User: The target is biotin--[biotin carboxyl-carrier protein] ligase from Breoghania: MTSSTPDLPPLMSGHKVASSQVPFAEACRGAQAGRFGAGDLVWSDDPARLDVALVLEPEVAPSRAREMLLVAMVAAGDAIGALVPPEVALTWDWPASLFANDGGIGGAGLRLCESLDADGAPDWMVIGLTVALRPAPRAGEPGLDPDRTTLYDEGCGEIATSDLIAAFARHLMTWIDTWQQDGLARVGEAWLFRMRTRDQGEVTVAHEGAALRGRVRGLDEHGRLLLECADDTIALEIHDADPA

The starting design is a 94-residue minibinder: GVIKLKLLSIEDWNGELYAKIIVENIKGYTAKEVLEFAVEKFKKRGIEVESISYMLFMKKDDKGHILLKVKKNEENLKKLEELLEESKKGELFN

Modelled complex:
């Protein structure tokens, strides 16, 4: 029985939704309707899966606000890392796909309000996170996806969804503070640390409908991934996307 | 306008000590300016702020909520209790 309410930081308020609802979508609808504001955290009580979304009210232009995707990922890395054995390799692919021991476990996402206030900041934004904790009850079908896993299958034991949500919220509060005081640099260093690369820093990413292969050069001042390809260096943008 | 500060609550959360405050009349100030104002007011009361949690809550309503982490000790708790009592009486930080 996993009906425990997460122990959230004092500035957050939790809103549980039914397992048939999607927290990210509900957070976006609620923010647009004026029902949710900054600090409202929507979550699903599913023991097999963390599924959470947080509403924020940014004070910066959209390009700076999108850096919050990287902030959410590094917070997720710290939260998961605190609850799993140290031998579990927690990594990610650009832009926001999470892996445990090279098996996909979920990802982060974000959505910015299209409307801007008088200072050029989005009226609201939502960040979201999903993490596969254990196999779903109906996971017995043939043809299991070898590229996906769960924390349980990777040897992490039972992790209560509410505990991981609380850890994520704690670490997110800290990383938002770091981002606000020091800018992107520390976030970017932490993000690059867990990036999944092949020999000599190579990655393959989806770009404009095709696979793009190149060597990671780093992140620029706005959190775009700098990728050295055969012909030139490309800066990959952060875009709105639902979490995996 | 003139920024106003009130202490809303003292929070003992996750083994740490926090002051939950509201700031008002913040239109026209950057988030950094508001945060520096809050830190300075706590410093004048002898309370050193260790970190600030500011969940991007500003400007939409000319108000903001800030969570200030302070060293968990008896001296700071007493000072926070005094500030909370002042806020309950309608007094503002000065």

Where does it sit?

Model: All structures and outcomes here are computed, not measured. Binder W13 lies against target L8, P9, P10, R170 and M173. Binder M55 and L67 meet target L11, while binder K59 reaches the acidic target residues E59 and D117. From here on, residues belong to the binder unless marked as the target's.

User: What do Y54->R and K59->Y do?

Model: Y54 rests on target Q180, and K59 forms a salt bridge with target D117. Predicted affinity is essentially unchanged, so the start remains the working design. R54 still meets target Q180, while Y59 only grazes target E57. The pose shifts, and new hydrogen bonds from E50, S51 and I52 may offset the lost bridge.

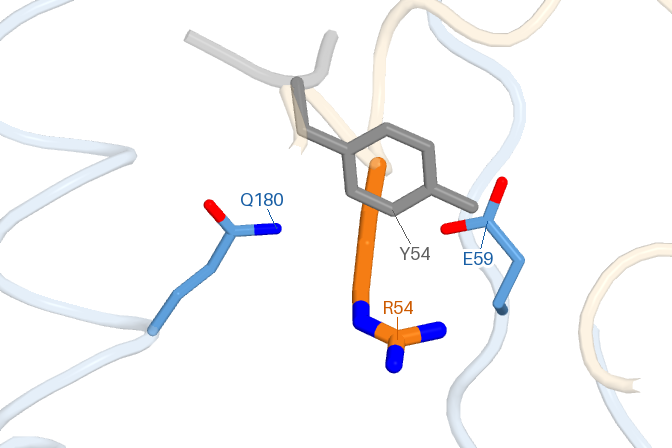
Y54->R near target E59 and Q180, with the old side chain gray, the new one orange and target residues blue. The close-ups each come from a single predicted structure, whose polar contacts are dashed; only those that persist from model to model count as bonds in the text.

User: And N14->D with H65->Q?

Model: N14 lies against target R170, and H65 brushes target L11. Predicted affinity increases greatly, and this mutant becomes the working design. D14 forms a salt bridge with target R170, while Q65 remains peripheral. Charge pairing is a plausible reason, though neither mutation is tested alone.

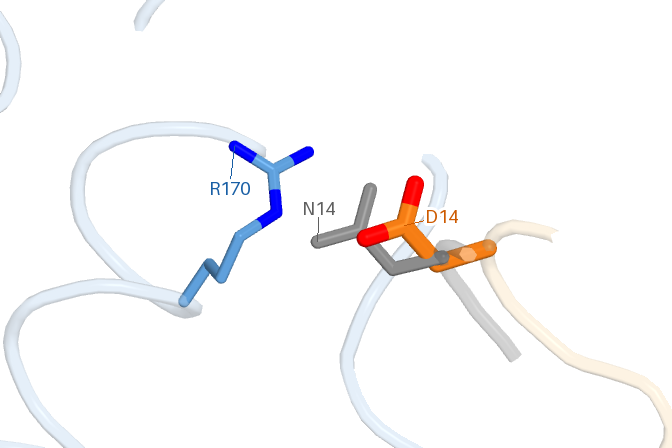
N14->D beside target R170.

User: What about F57->M, M58->K and I66->A?

Model: F57 contacts target E59 and Q180, M58 grazes target E57, and I66 grazes target L11. The modelled interaction gets stronger, and all three are carried forward. In a shifted pose, K58 pairs with target D40 and hydrogen-bonds to the backbone of target L11 and A38. Its amine suits those oxygens, but the smaller M57 and A66 may also help the binder settle.

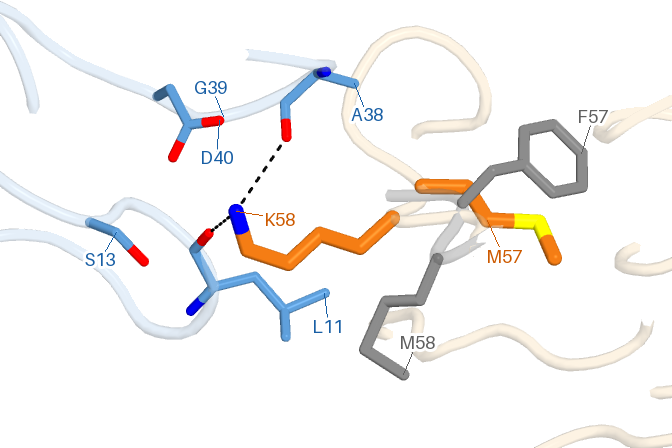
M58->K and F57->M near target L11, A38 and D40, with the old binder overlaid on the new pose.

User: How do Y54->M, A66->V and L67->G fare?

Model: Y54 touches target E59 and Q180, A66 skims target L11, and L67 covers target P10 and L11. This mutant comes out far behind in the prediction. The binder moves: M54 meets target L56, V66 has no lasting contact, and G67 hardly reaches target L11. Stripping away hydrophobic cover probably contributes.

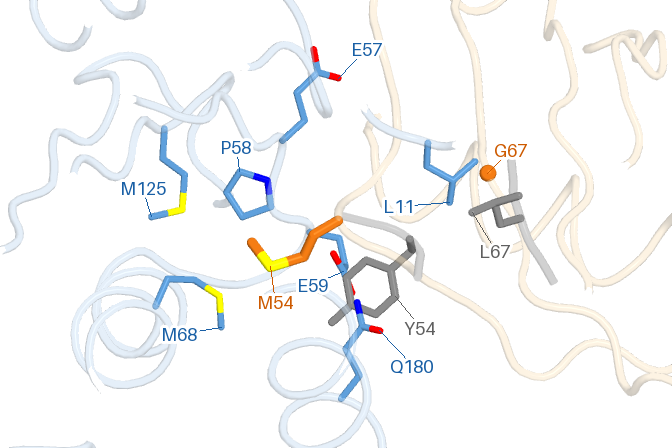
Y54->M and L67->G with target L11, E59 and Q180.

User: What happens with L56->I, M57->F and A66->I?

Model: Binder L56 sits against target L56, M57 grazes target A38 and E57, and A66 skims target L11. Predicted affinity decreases sharply. I56 turns to target L11 and A38, F57 meets target E59, and the backbones of A31 and K32 lose their hydrogen bonds to that glutamate. The restored bulk at 57 and 66, or the branching at 56, may fit this pose poorly.

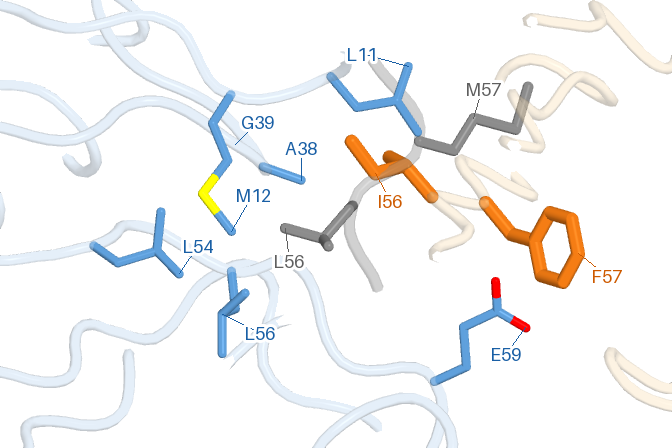
L56->I and M57->F near target L11, A38, L56 and E59.

User: S53->N, K58->Y and K59->N?

Model: S53 brushes target Q180, K58 pairs with target D40, and K59 with target E57 and E59. The combination is computed to be unfavorable. In a shifted pose, N53 and Y58 make only glancing contacts, and N59 rests on target E57. Removing two positive charges from an acidic surface is the likely cost.

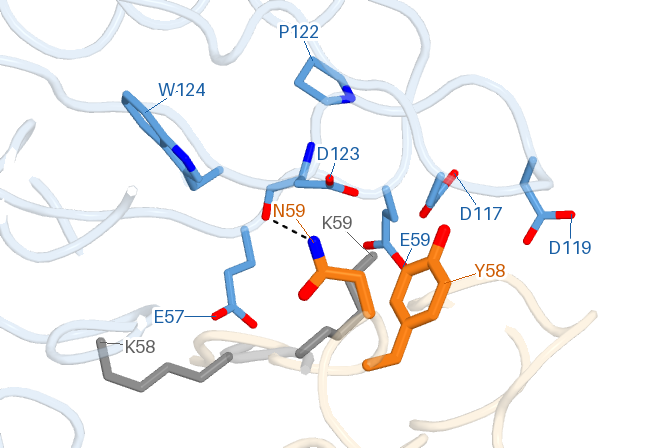
K58->Y and K59->N near target E57, E59 and D117, with the old binder overlaid on the new pose.

User: How about K32->Y with A66->F?

Model: The K32 backbone hydrogen-bonds to target E59, and A66 skims target L11. The modelled interaction gets weaker. Y32 finds no steady partner, F66 adds little contact, and K58 loses its hold on target L11 and A38. The rings may disturb the fit indirectly.

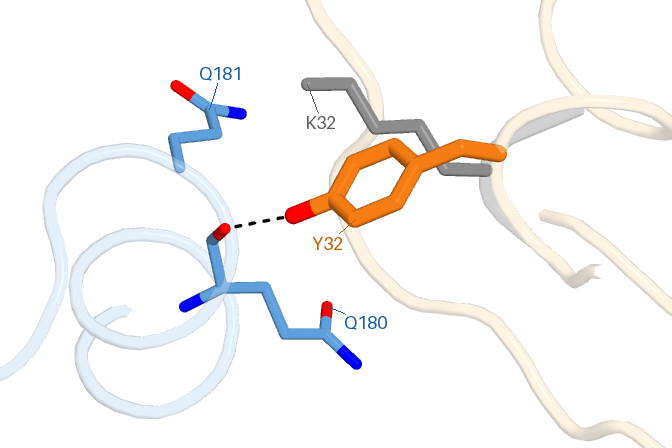
K32->Y near target Q180 and Q181, with the old binder overlaid on the new pose.

User: What follows from E11->D, D14->I and L56->D?

Model: E11 touches target P10, D14 pairs with target R170, and binder L56 meets target L56. The set is predicted to be severely damaging. No reliable pose emerges, so new contacts cannot be read. Losing the salt bridge and putting a carboxylate in hydrophobic surroundings could both matter.

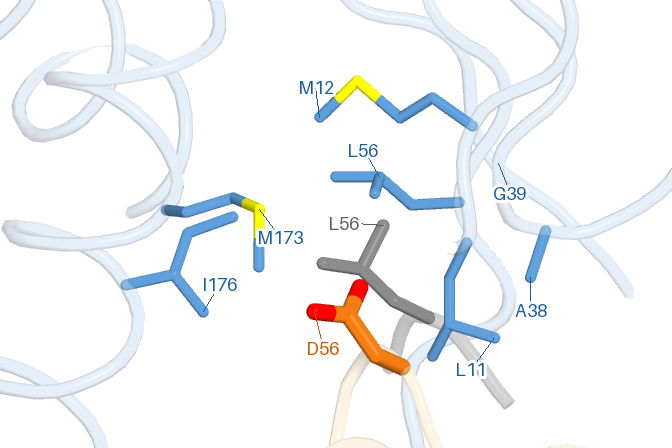
L56->D among target L11, M12, L56 and M173.

User: And T30->R, L56->R and K58->L?

Model: T30 grazes target E59 and D119, binder L56 meets target L56, and K58 engages target L11, A38 and D40. Predicted affinity decreases greatly. R30 pairs with target D117 and D119, and R56 takes over target D40, but L58 has no partner. The pose shifts and I52 loses its backbone bond to target Q180, so the new bridges apparently fail to cover the losses.

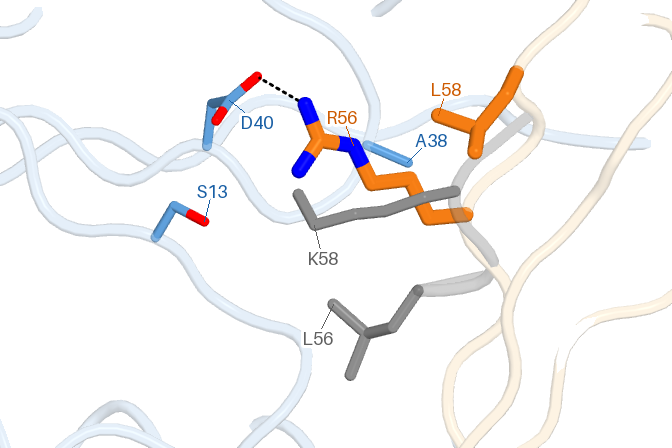
L56->R and K58->L near target S13, A38 and D40, with the old binder overlaid on the new pose.

User: What do Y18->F and L56->K give?

Model: Y18 leans on target M173, and binder L56 on target L56. This mutant comes out behind in the prediction. K56 forms a salt bridge with target E59 in a shifted pose, while F18 loses steady contact. Lost packing at either position could be responsible.

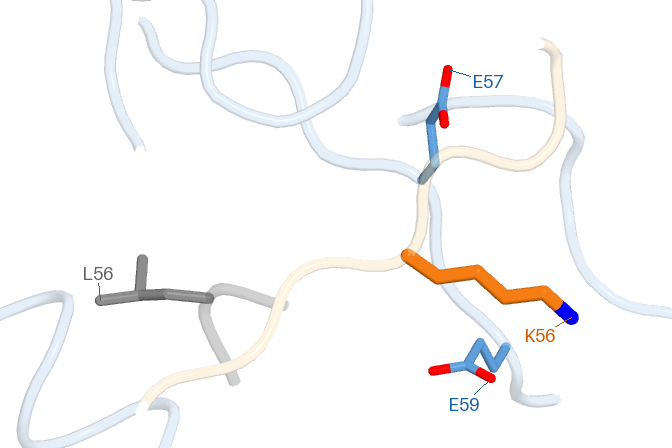
L56->K near target E57 and E59, with the old binder overlaid on the new pose.

User: K20->F, M55->Y and Q65->V?

Model: K20 contacts target L11, which Q65 grazes. M55 nestles against target P58, M68 and W179, and its backbone bonds to that of target E57. The modelled interaction gets much weaker. With no trustworthy placement, the cause is uncertain, though a tyrosine hydroxyl may suit that nonpolar patch badly.

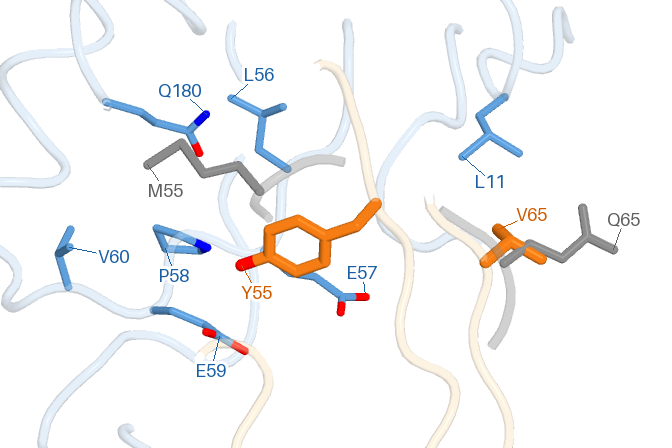
M55->Y and Q65->V near target L11, E57 and P58, with the mutant overlaid on the earlier pose.

User: What about T30->S with M55->F?

Model: T30 skims target E59 and D119, and M55 touches target P58, M68 and W179. Predicted affinity decreases. S30 stays marginal, while F55 keeps the methionine's partners and adds target L56, V60 and M125. However, K32 and K58 lose hydrogen bonds, suggesting that the ring fits at the expense of contacts elsewhere.

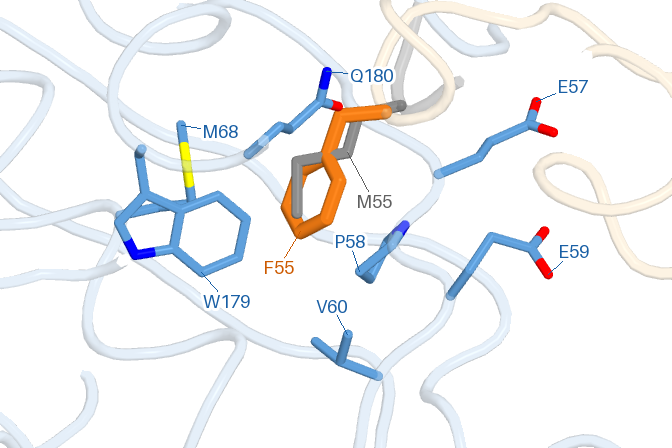
M55->F among target P58, V60, M68 and W179.

User: How do K20->R, Y54->R and A66->S compare?

Model: K20 and, faintly, A66 touch target L11, while Y54 lies on target E59 and Q180. Together they are computed to be unfavorable changes. R20 bonds to the backbone of target P10, but R54 makes only light contacts, and D14 loses its bridge to target R170. Those losses probably outweigh the gain.

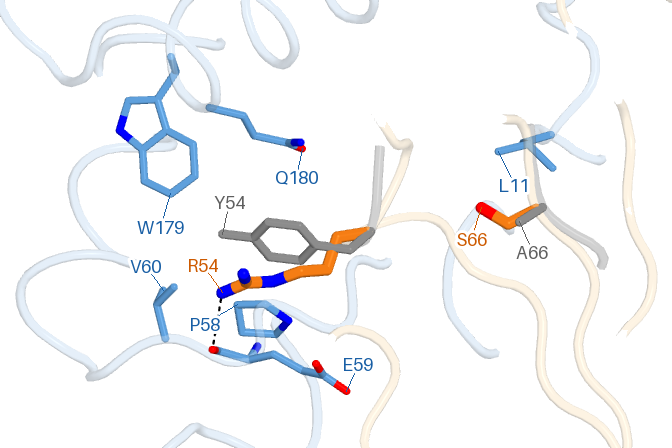
Y54->R and A66->S with target L11, E59 and Q180.

User: And E11->G, I52->P and K58->R?

Model: E11 rests on target P10, the I52 backbone bonds to target Q180, and K58 engages target L11, A38 and D40. The mutant falls far behind in the prediction. G11 loses contact, P52 keeps the bond, and R58 retains only target D40. Glycine and proline both tend to destabilize strands, which may add to the cost.

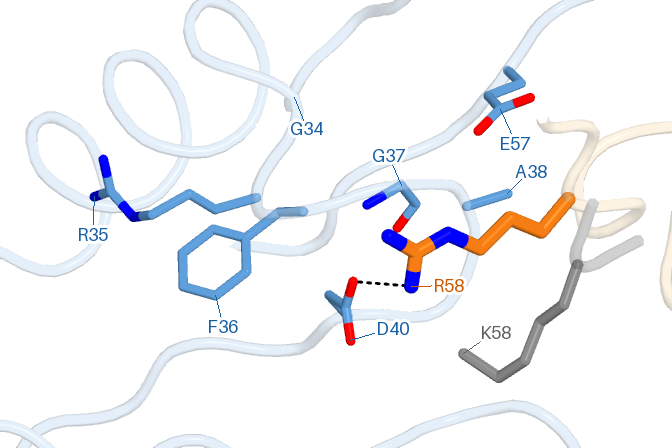
K58->R near target A38, D40 and E57.

User: What happens with S51->R, I52->H and L67->A?

Model: S51 hydrogen-bonds to target D177, the I52 backbone to target Q180, and L67 covers target P10 and L11. These mutations are predicted to be tolerated, with no real change, and the working design stays. R51 lies against target D177, H52 keeps the backbone bond, and A67 still reaches target L11. New W13 hydrogen bonds to target D7 and L8 may compensate for the reduced packing.

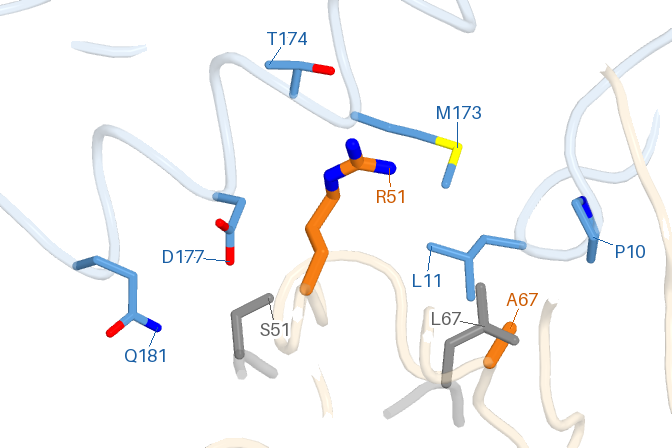
L67->A and S51->R with target P10, L11, D177 and Q181.

User: W13->L, M55->S and K69->R?

Model: W13 spans target L8, P9, P10 and R170, M55 meets target P58, M68 and W179, and K69 pairs with target D177. Predicted affinity decreases steeply. There is no dependable pose to inspect, but shrinking two large hydrophobic side chains plausibly removes important packing.

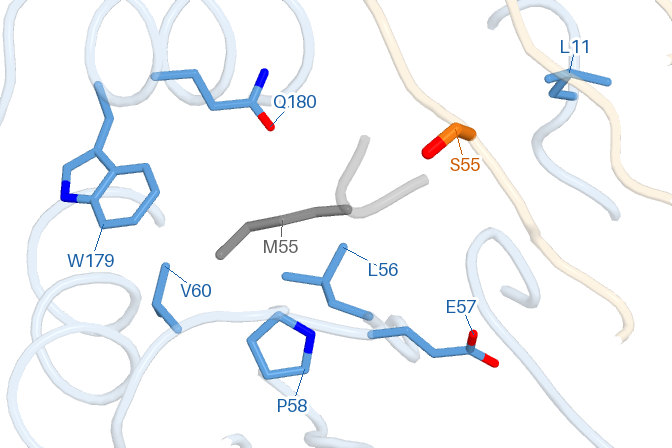
M55->S near target L56, P58 and W179, with the mutant overlaid on the earlier pose.

User: What about Y29->E, L35->K and L56->K?

Model: Y29 and L35 have no steady target contact, and binder L56 meets target L56. This mutant comes out ahead in the prediction and becomes the working design. The pose shifts, K35 pairs with target D177 and hydrogen-bonds to target Q180, and K56 pairs with target E59, which E29 only brushes. Matching lysines to acids probably helps. Since L56->K comes out behind alongside Y18->F, the accompanying mutations appear to matter.

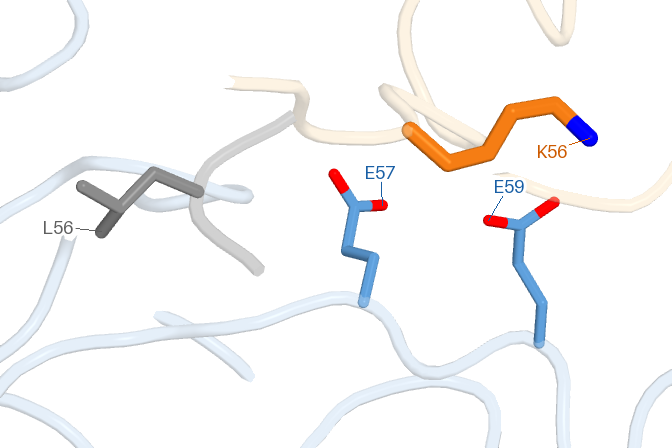
L56->K beside target E57 and E59, with the old binder overlaid on the new pose.

User: Which design is best overall?

Model: That last mutant, which is far ahead of the start in the prediction and has a confidently modelled interface. It carries N14->D, Y29->E, L35->K, L56->K, F57->M, M58->K, H65->Q and I66->A.

Its sequence is: GVIKLKLLSIEDWDGELYAKIIVENIKGETAKEVKEFAVEKFKKRGIEVESISYMKMKKKDDKGQALLKVKKNEENLKKLEELLEESKKGELFN

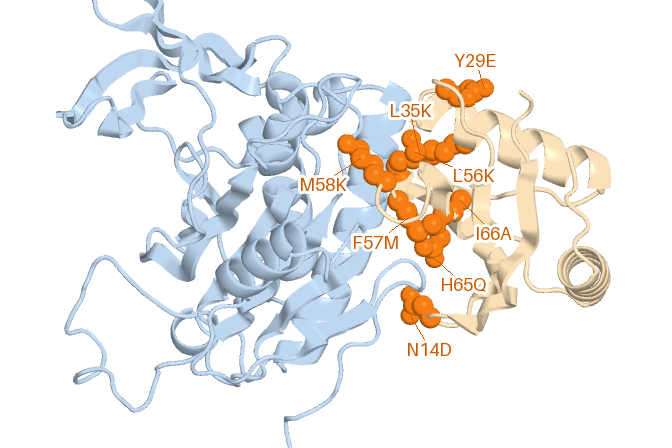
The final complex, with the target pale blue, the binder pale orange and side chains that differ from the start as orange spheres.

User: What does this target want from a binder?

Model: The predictions favor a hydrophobic center flanked by complementary charges, although no mutation is tested alone. W13 and L67 cover the target's loop from L8 to L11, supported by E11, K20 and Q65. Flexible M55 ends up against target M12, A38, G39 and M173, and every mutant replacing it comes out behind.

Around that center, lysines suit the target's acids: K35 pairs with target D177, K56 with target E59, K59 with target E57, and K58 with target D117 in place of its earlier partner, target D40. Aspartate at 14 belongs to the largest predicted gain, though its bridge to target R170 is not among the final contacts.

The predictions argue against shrinking W13 and M55 together, putting a ring at 55, replacing K58, or introducing glycine or proline into the contacting strands. They favor judging each new contact by what it displaces, because extra salt bridges or packing can accompany a weaker modelled interaction.